The target is a bacterial DUF7718 domain-containing protein.

Target sequence: MKIVEYVTPLGIDGRRRTRHVRIGSKIIEFVVQYEIKINNEWYPIVRYDTSHGFAHKDRLSYKGDVIKEELPFNDLNLALTFAEKDLKDNWQKYKEHFLKEVIKYD

Starting nanobody, numbered sequentially along its chain: QVQLQESGGGLVQPGGSLRLSCAASGFTSNADVMSWVRQAPGEGREWVSSILLDTGETYYADSVKGRFTIARDNVKNTLYLLMDSLKSDDTAVYYCARARLSPDGRDSWGQGTQVTVSS

Structure prediction before any mutation:
Amino acid sequence: MKIVEYVTPLGIDGRRRTRHVRIGSKIIEFVVQYEIKINNEWYPIVRYDTSHGFAHKDRLSYKGDVIKEELPFNDLNLALTFAEKDLKDNWQKYKEHFLKEVIKYD
Amino acid sequence: QVQLQESGGGLVQPGGSLRLSCAASGFTSNADVMSWVRQAPGEGREWVSSILLDTGETYYADSVKGRFTIARDNVKNTLYLLMDSLKSDDTAVYYCARARLSPDGRDSWGQGTQVTVSS
């Protein structure tokens, strides 16, 4: 059983946190989360994780609302790959969406 | 906006074969994951197979591994599921689904095509 944890910078004020656990080549659980720093506080924006063996995506709003999305696939290796690609390719768009909400409520 | 339409379902004998098609209209990204998901009467949805569009990597549920093949025709923008050695347990409505790598989109689902394997 292998555990891997790391943090990858995403822009000046953001980061992706990754933790996954595997047996051989098979992923059995993971968390991949994009978060940004606002006023010296970290805010999670997108989180992919495995609950009860199922992968799902959470979108978190500035107000703390959570929108949950089921993925149309159950393979956790695929789900981890999908999560990492989504955040690698789209973190700026997620940041833009989140910051528009911050401005809207100010 | 992507719309998905499945076809190719039908009645088949055990041990038989079918090819399902999923025609996609609208723009698809190489970052998308295309999947087949099935639902038998009175049961929840069961994931069957996926393909990652940018690499062509394929993934299968254990229940279909070695019998089913997922493939994509990029020119026709069509996803296929080649089903061999069909069993009665494979009887279900088969749905095509697209997981989009985009903050603005939700997953897309087709209306489904019926596959019936009868002894």

All structures and outcomes here are predictions from a structural model, and none has been measured.

The first variant is D104L+D107Y, in the nanobody's CDR3, where D104 hydrogen-bonds to target H97 and D107 rests against target P72. Predicted affinity is lower than for the starting design. The model finds no convincing placement for the variant, so the contacts cannot show which mutation is responsible. The starting design remains the incumbent, the design to beat.

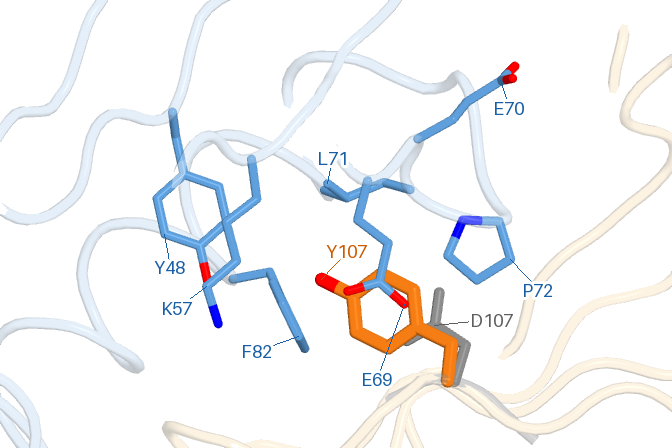
D107Y near target E69, P72 and F82, with the old side chain in gray, the new one in orange and target residues in blue. Throughout, dashed lines are the polar contacts of just the one model drawn; only those that persist from model to model count as bonds in the text.

A99W enlarges a CDR3 alanine whose methyl group lies against target P72 and F82. The result is a large predicted loss. No reliable complex emerges, plausibly because a space suited to a methyl group cannot hold an indole ring.

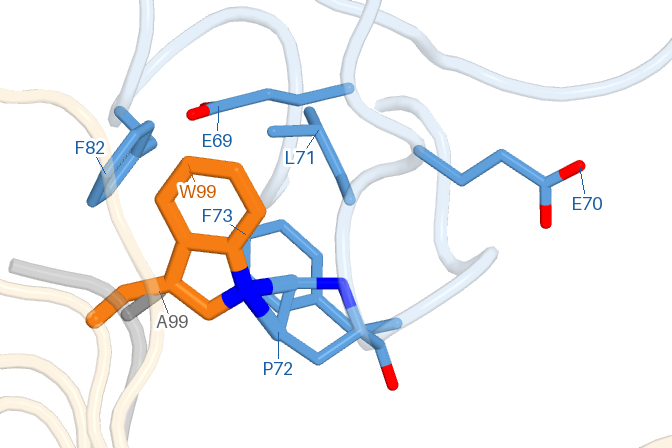
A99W beside target P72, F73 and F82.

L52I+D107T changes a CDR2 leucine that grazes target T81 and K85, along with the aspartate on target P72. The modelled interface improves, and this variant becomes the incumbent. I52 settles against target L78, while T107 keeps the proline contact and hydrogen-bonds to target E69 through both backbone and side chain. Binder S35 also closes in on P72, although binder D54 loses its salt bridge to target K85. A neutral hydroxyl probably suits the nearby glutamate better than a carboxylate does, but either mutation could supply the gain.

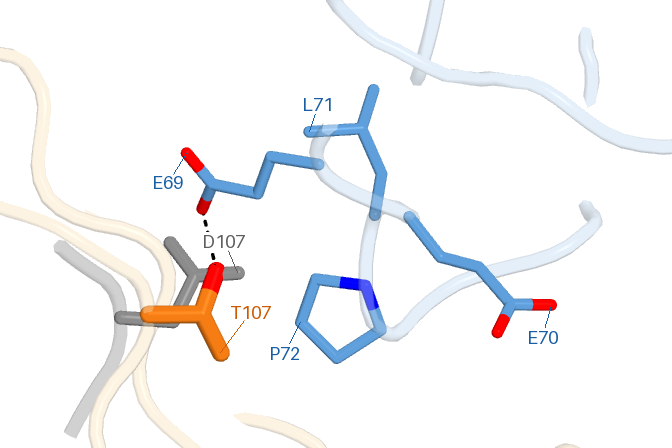
D107T with target E69, E70, L71 and P72.

In Y59S+L101Y, the CDR2 tyrosine being replaced lies across target D75 and L78, and the CDR3 leucine meets F82, K85 and D86 on a target helix. The pair comes out behind in the prediction. S59 hydrogen-bonds to D75 but no longer reaches L78, and Y101 keeps the leucine's neighbours. Lost hydrophobic contact and a less suitable shape at position 101 may both contribute.

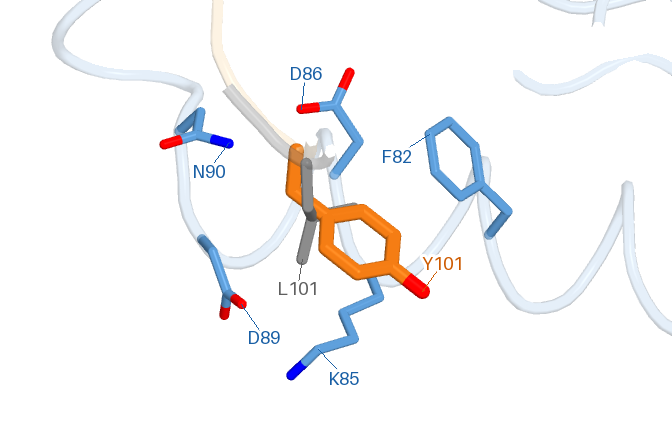
L101Y next to target F82, K85 and D86.

Y59G removes the whole side chain that covers target D75 and L78. This is predicted to weaken binding greatly, and the model cannot place the nanobody with confidence. The ring probably supplies important packing, and glycine may also loosen the local backbone.

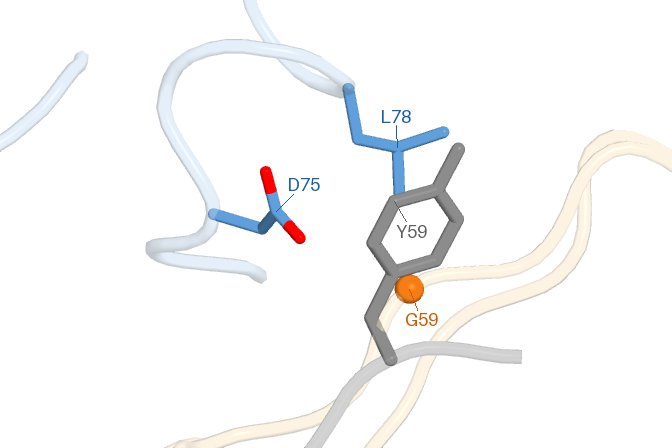
Y59G opposite target D75 and L78.

L101F puts an aromatic ring in place of the leucine touching target F82, K85 and D86. Predicted affinity is lower. F101 meets the same residues and makes a backbone hydrogen bond to target N90, so the contacts do not explain the loss. A branched side chain may simply fit this helix better than a flat ring.

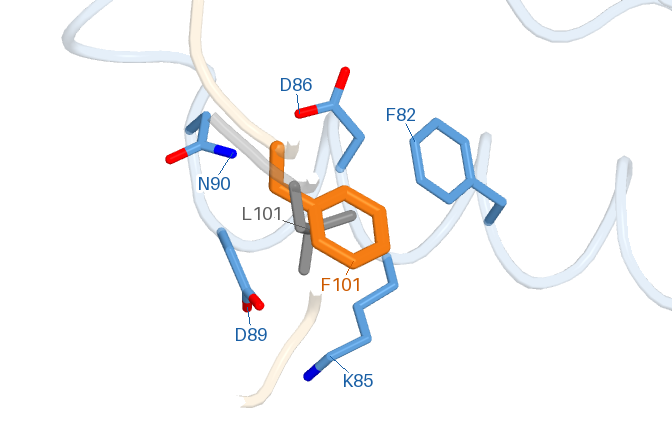
L101F with target F82, K85, D86 and N90.

R100A+T107D trims a CDR3 arginine that only brushes target F82, and restores aspartate where threonine bonds to target E69 and leans on P72. The modelled interface deteriorates sharply. A100 remains peripheral, while D107 loses the E69 bonds and just skims target E70 and P72. Binder S35 and A97 also lose their packing against that proline, and the returning salt bridge from binder D54 to target K85 does not compensate. Repulsion from the target's glutamates is a likely cause, though R100A may share the blame.

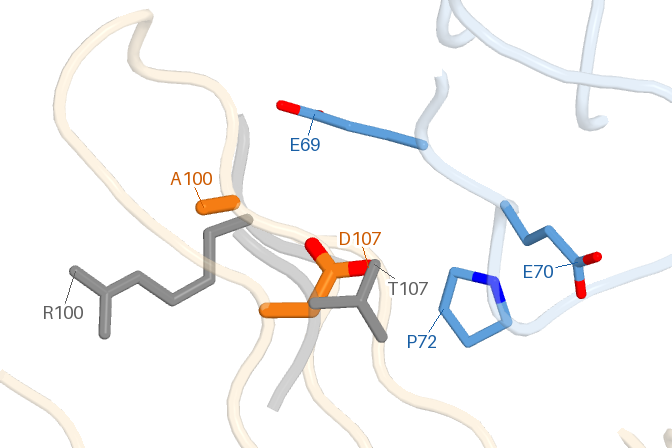
R100A+T107D with target E69, E70 and P72.

Y59N+P103D alters the tyrosine on target D75 and L78, plus a CDR3 proline that nestles against target N90, K93 and Y94 and bonds through its backbone to target R59. The variant falls far behind in the prediction, with no dependable bound arrangement. Both mutations trade a ring for a small polar group, which probably sacrifices packing and, at position 103, loop rigidity.

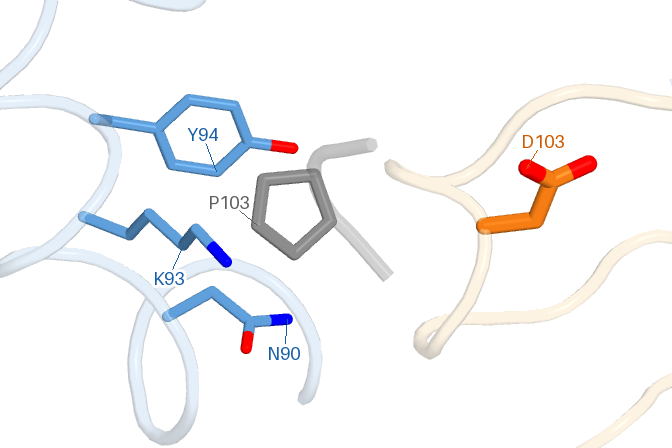
P103D laid onto the earlier design's pose, near target N90, K93 and Y94.

S35A+I52V shortens two side chains. S35, in CDR1, touches target P72 and hydrogen-bonds to its backbone, and I52 contacts target L78. Predicted affinity is much lower. A35 still touches the proline but has no hydroxyl for the bond, and V52 scarcely reaches L78. Each small deletion thus erodes a specific interaction, though their shares of the loss are unknown.

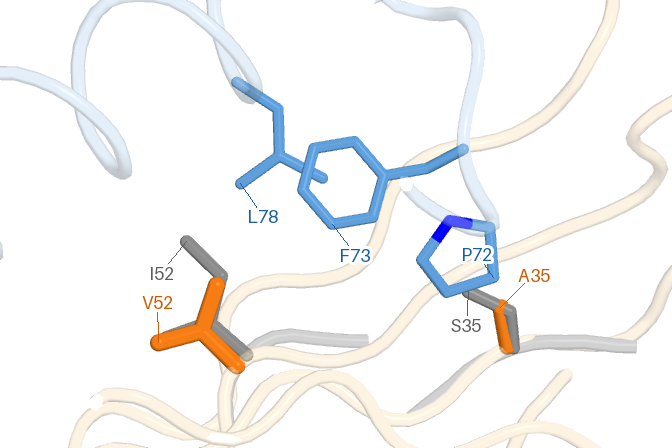
S35A+I52V alongside target P72, F73 and L78.

D104N neutralizes an aspartate that, in the incumbent, has only glancing contact with target K93 and H97. Predicted affinity is essentially unchanged, and the incumbent stays. N104 merely grazes target R59, suggesting that the charge at this fringe position matters little.

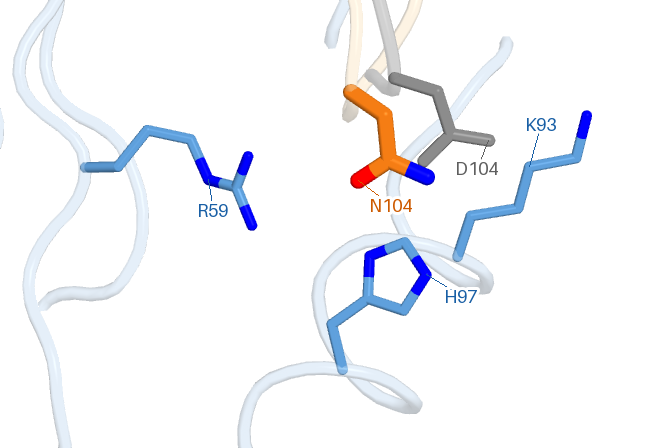
D104N near target R59, K93 and H97.

V33L+A99L enlarges a CDR1 valine seated among target F73, L78 and F82, together with the alanine on target P72 and F82. A large predicted loss follows. Both leucines keep those partners, and binder D54 regains its salt bridge. However, binder Y59, A97 and P103 lose their packing against target D75, P72 and N90, respectively. Extra bulk in the centre probably props the surrounding surfaces apart.

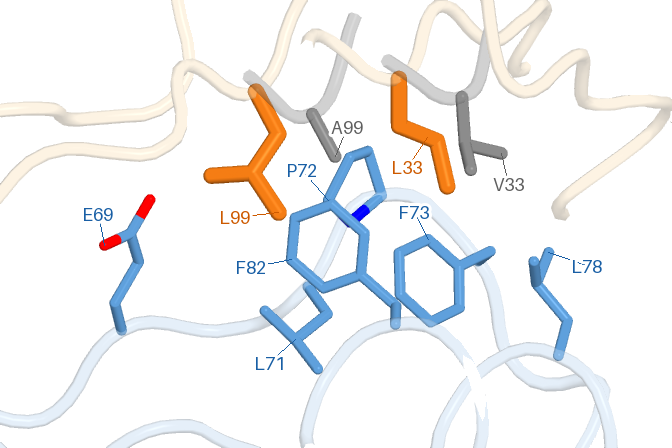
V33L+A99L among target P72, F73, L78 and F82.

A99Y places a phenol ring where the alanine meets target P72 and F82. It is predicted to weaken binding substantially. Y99 keeps both contacts, adds target L71 and hydrogen-bonds to target Y48 and K57, and the loop gains contacts further along. Yet binder V33, L101 and P103 slip off target L78, K85 and N90, respectively, and binder R106 nears the like-charged target R59. The new interactions seem to come at the expense of the existing fit along the helix.

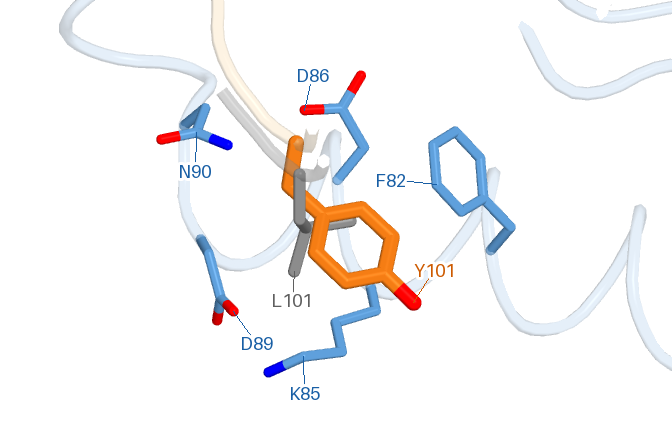
L101Y, from the separate I52R+L101Y variant, with target F82, K85 and D86.



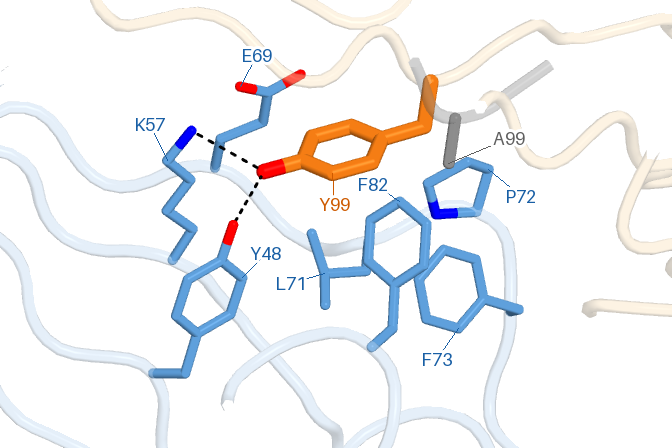
A99Y with target Y48, K57, L71, P72 and F82.

I52R+L101Y, tried on the same incumbent just before A99Y, replaces the isoleucine on target L78 and the leucine on target F82, K85 and D86. Predicted affinity is far lower. Both new residues keep the same partners, so the contacts offer no clear explanation. A charge beside the hydrophobic L78 may compound an awkward ring at position 101.

A99W+L101F introduces aromatic rings at two positions that share target F82, with the alanine also touching target P72 and the leucine K85 and D86. The modelled interface deteriorates severely, and no trustworthy placement is found. Crowding is the likely reason, in keeping with the other enlargements of A99.

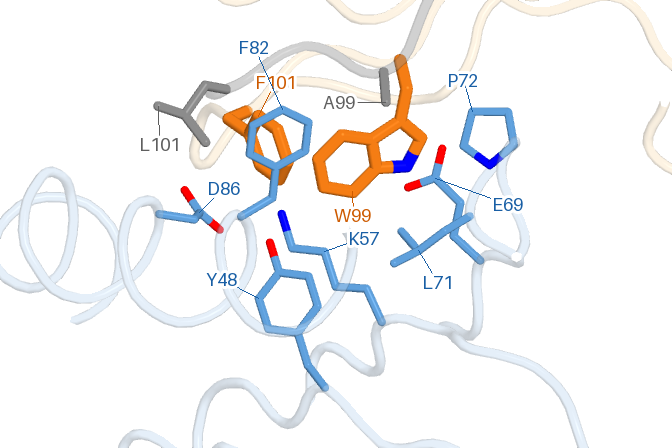
A99W+L101F near target P72, F82 and D86.

S102G removes the side chain of a CDR3 serine in faint contact with target K57, D86 and N90. This variant comes out ahead in the prediction and becomes the incumbent. The G102 backbone hydrogen-bonds to target K57, D86 and Y94. Binder P103 shifts its packing from target N90 to H97, and binder R106 approaches target R59 despite their like charges. Glycine's small size and flexibility probably let the main chain reach polar partners that serine kept at a distance.

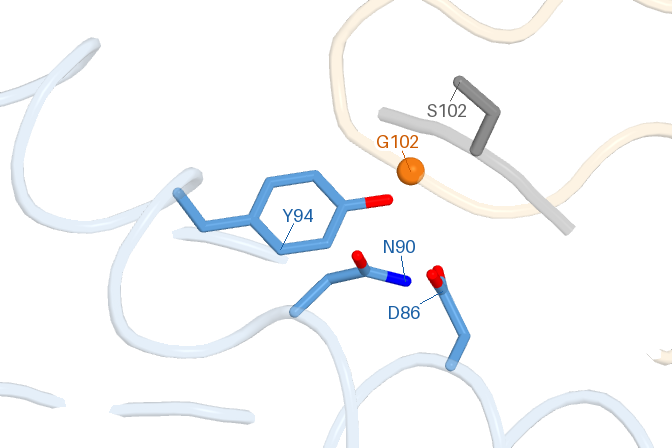
S102G beside target D86, N90 and Y94.

L101F is now tried next to the new glycine, with the leucine still contacting target F82, K85 and D86. The outcome is a predicted loss. F101 retains F82 and D86 but gives up K85. A similar result in two backgrounds suggests that this site prefers leucine's shape.

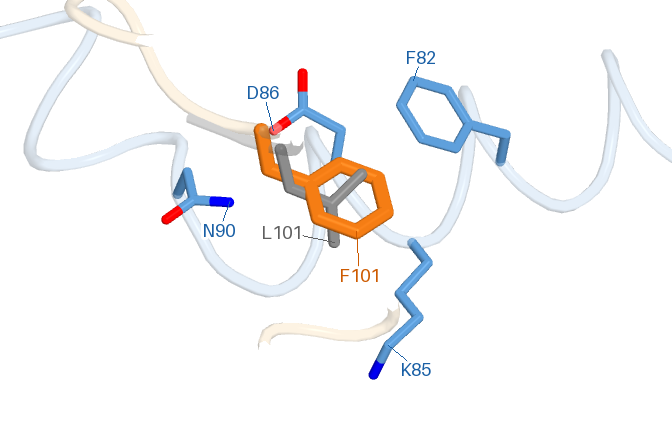
L101F opposite target F82, K85, D86 and N90.

G102K+G105Y adds side chains to two CDR3 glycines, the first bonded to target K57, D86 and Y94, the second hardly touching target E69. Predicted affinity is much lower, and the bound position becomes uncertain. Lysine may block the backbone's close approach, although the tyrosine could also disturb the loop.

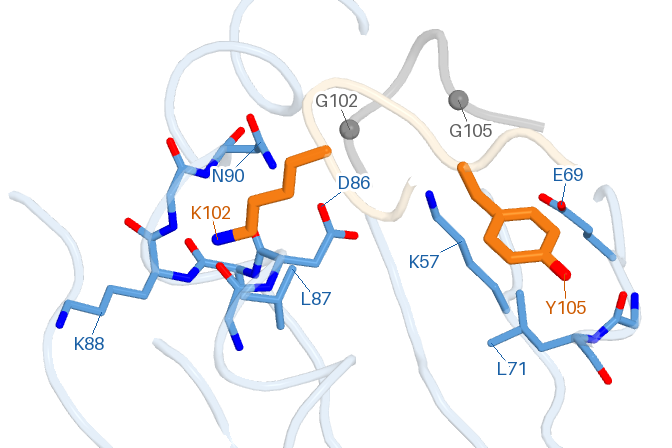
G102K+G105Y laid onto the earlier design's pose, near target K57, E69, D86 and N90.

A31Y+G102W changes a CDR1 alanine resting on target K85 and the same glycine bonded to target K57, D86 and Y94. The pair is predicted to weaken binding markedly. Y31 keeps the K85 contact. W102 lies against target N90 and K93 without the glycine's hydrogen bonds, and binder P103 leaves target H97. The lost bonds are the likelier cause, but the tyrosine's effect is not isolated.

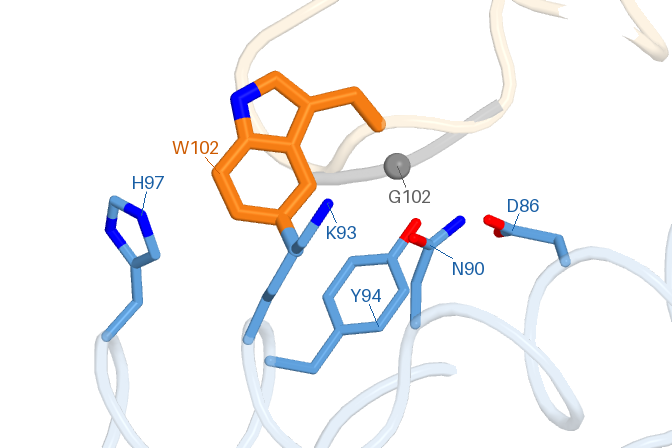
G102W with target D86, N90, K93 and Y94.

D32N+R100D alters a CDR1 aspartate with no consistent target contact and the arginine at the edge of target F82. Predicted affinity is higher, and both mutations are kept. N32 now packs against F82, while D100 stays marginal. Binder G105 gains a backbone hydrogen bond to target R59, and binder R106 lies against that arginine, though P103 loses target H97. The altered charges may help both loops settle, but neither mutation can be credited alone.

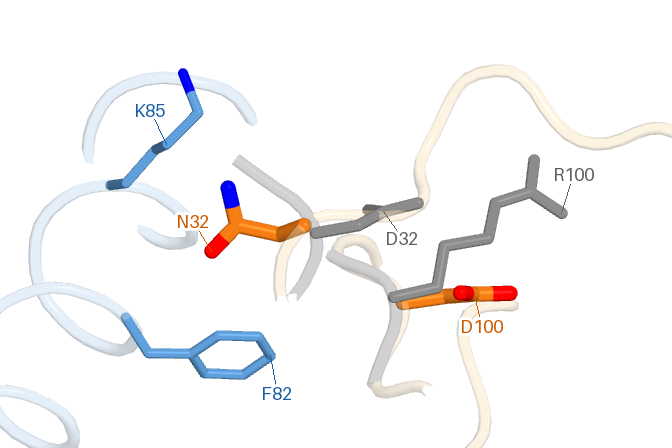
D32N+R100D near target F82 and K85.

This variant is the best overall. It carries D32N+L52I+R100D+S102G+D107T, and its predicted affinity is far higher than the starting design's, with a confidently modelled interface.

Final sequence: QVQLQESGGGLVQPGGSLRLSCAASGFTSNANVMSWVRQAPGEGREWVSSIILDTGETYYADSVKGRFTIARDNVKNTLYLLMDSLKSDDTAVYYCARADLGPDGRTSWGQGTQVTVSS

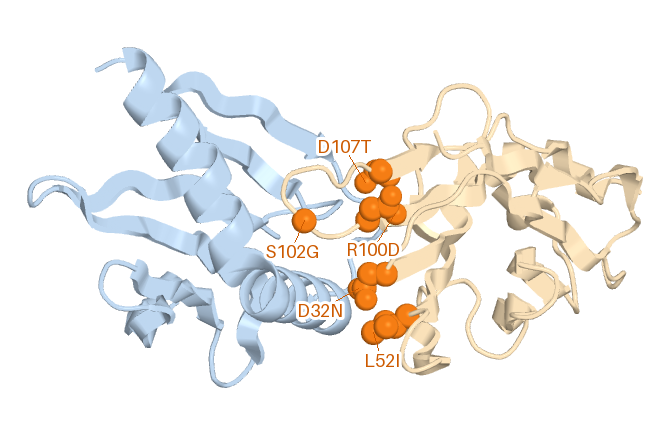
The whole final complex, with the target in pale blue, the binder in pale orange and side chains that differ from the start as orange spheres.

The predictions favor a binder that fits closely over target P72, F73, L78 and F82 with modest hydrophobic side chains: valine at binder position 33, isoleucine at 52, alanine at 99 and leucine at 101. Binder Y59 extends that packing across target D75, N77 and L78, and N32 adds a contact with target F82. Framework residues V37, R45, W47 and W109 cover target F54 and the stretch from P72 to D75, although no variant tests them.

Around this core, the predictions favor small residues that permit hydrogen bonds. Binder S35 offers a hydroxyl to the backbone of target P72, and T107 offers one to target E69. Glycine at 102 lets the main chain meet target K57, D86 and Y94, while the adjacent proline rests on target K93 and Y94. Binder position 104 accepts aspartate or asparagine.

The modelled results argue against bulk at binder positions 99 and 102, aromatic rings at 101, removal of the ring at 59 and, less certainly, an acid at 107. On this target, an added contact appears worthwhile only when the central packing stays intact.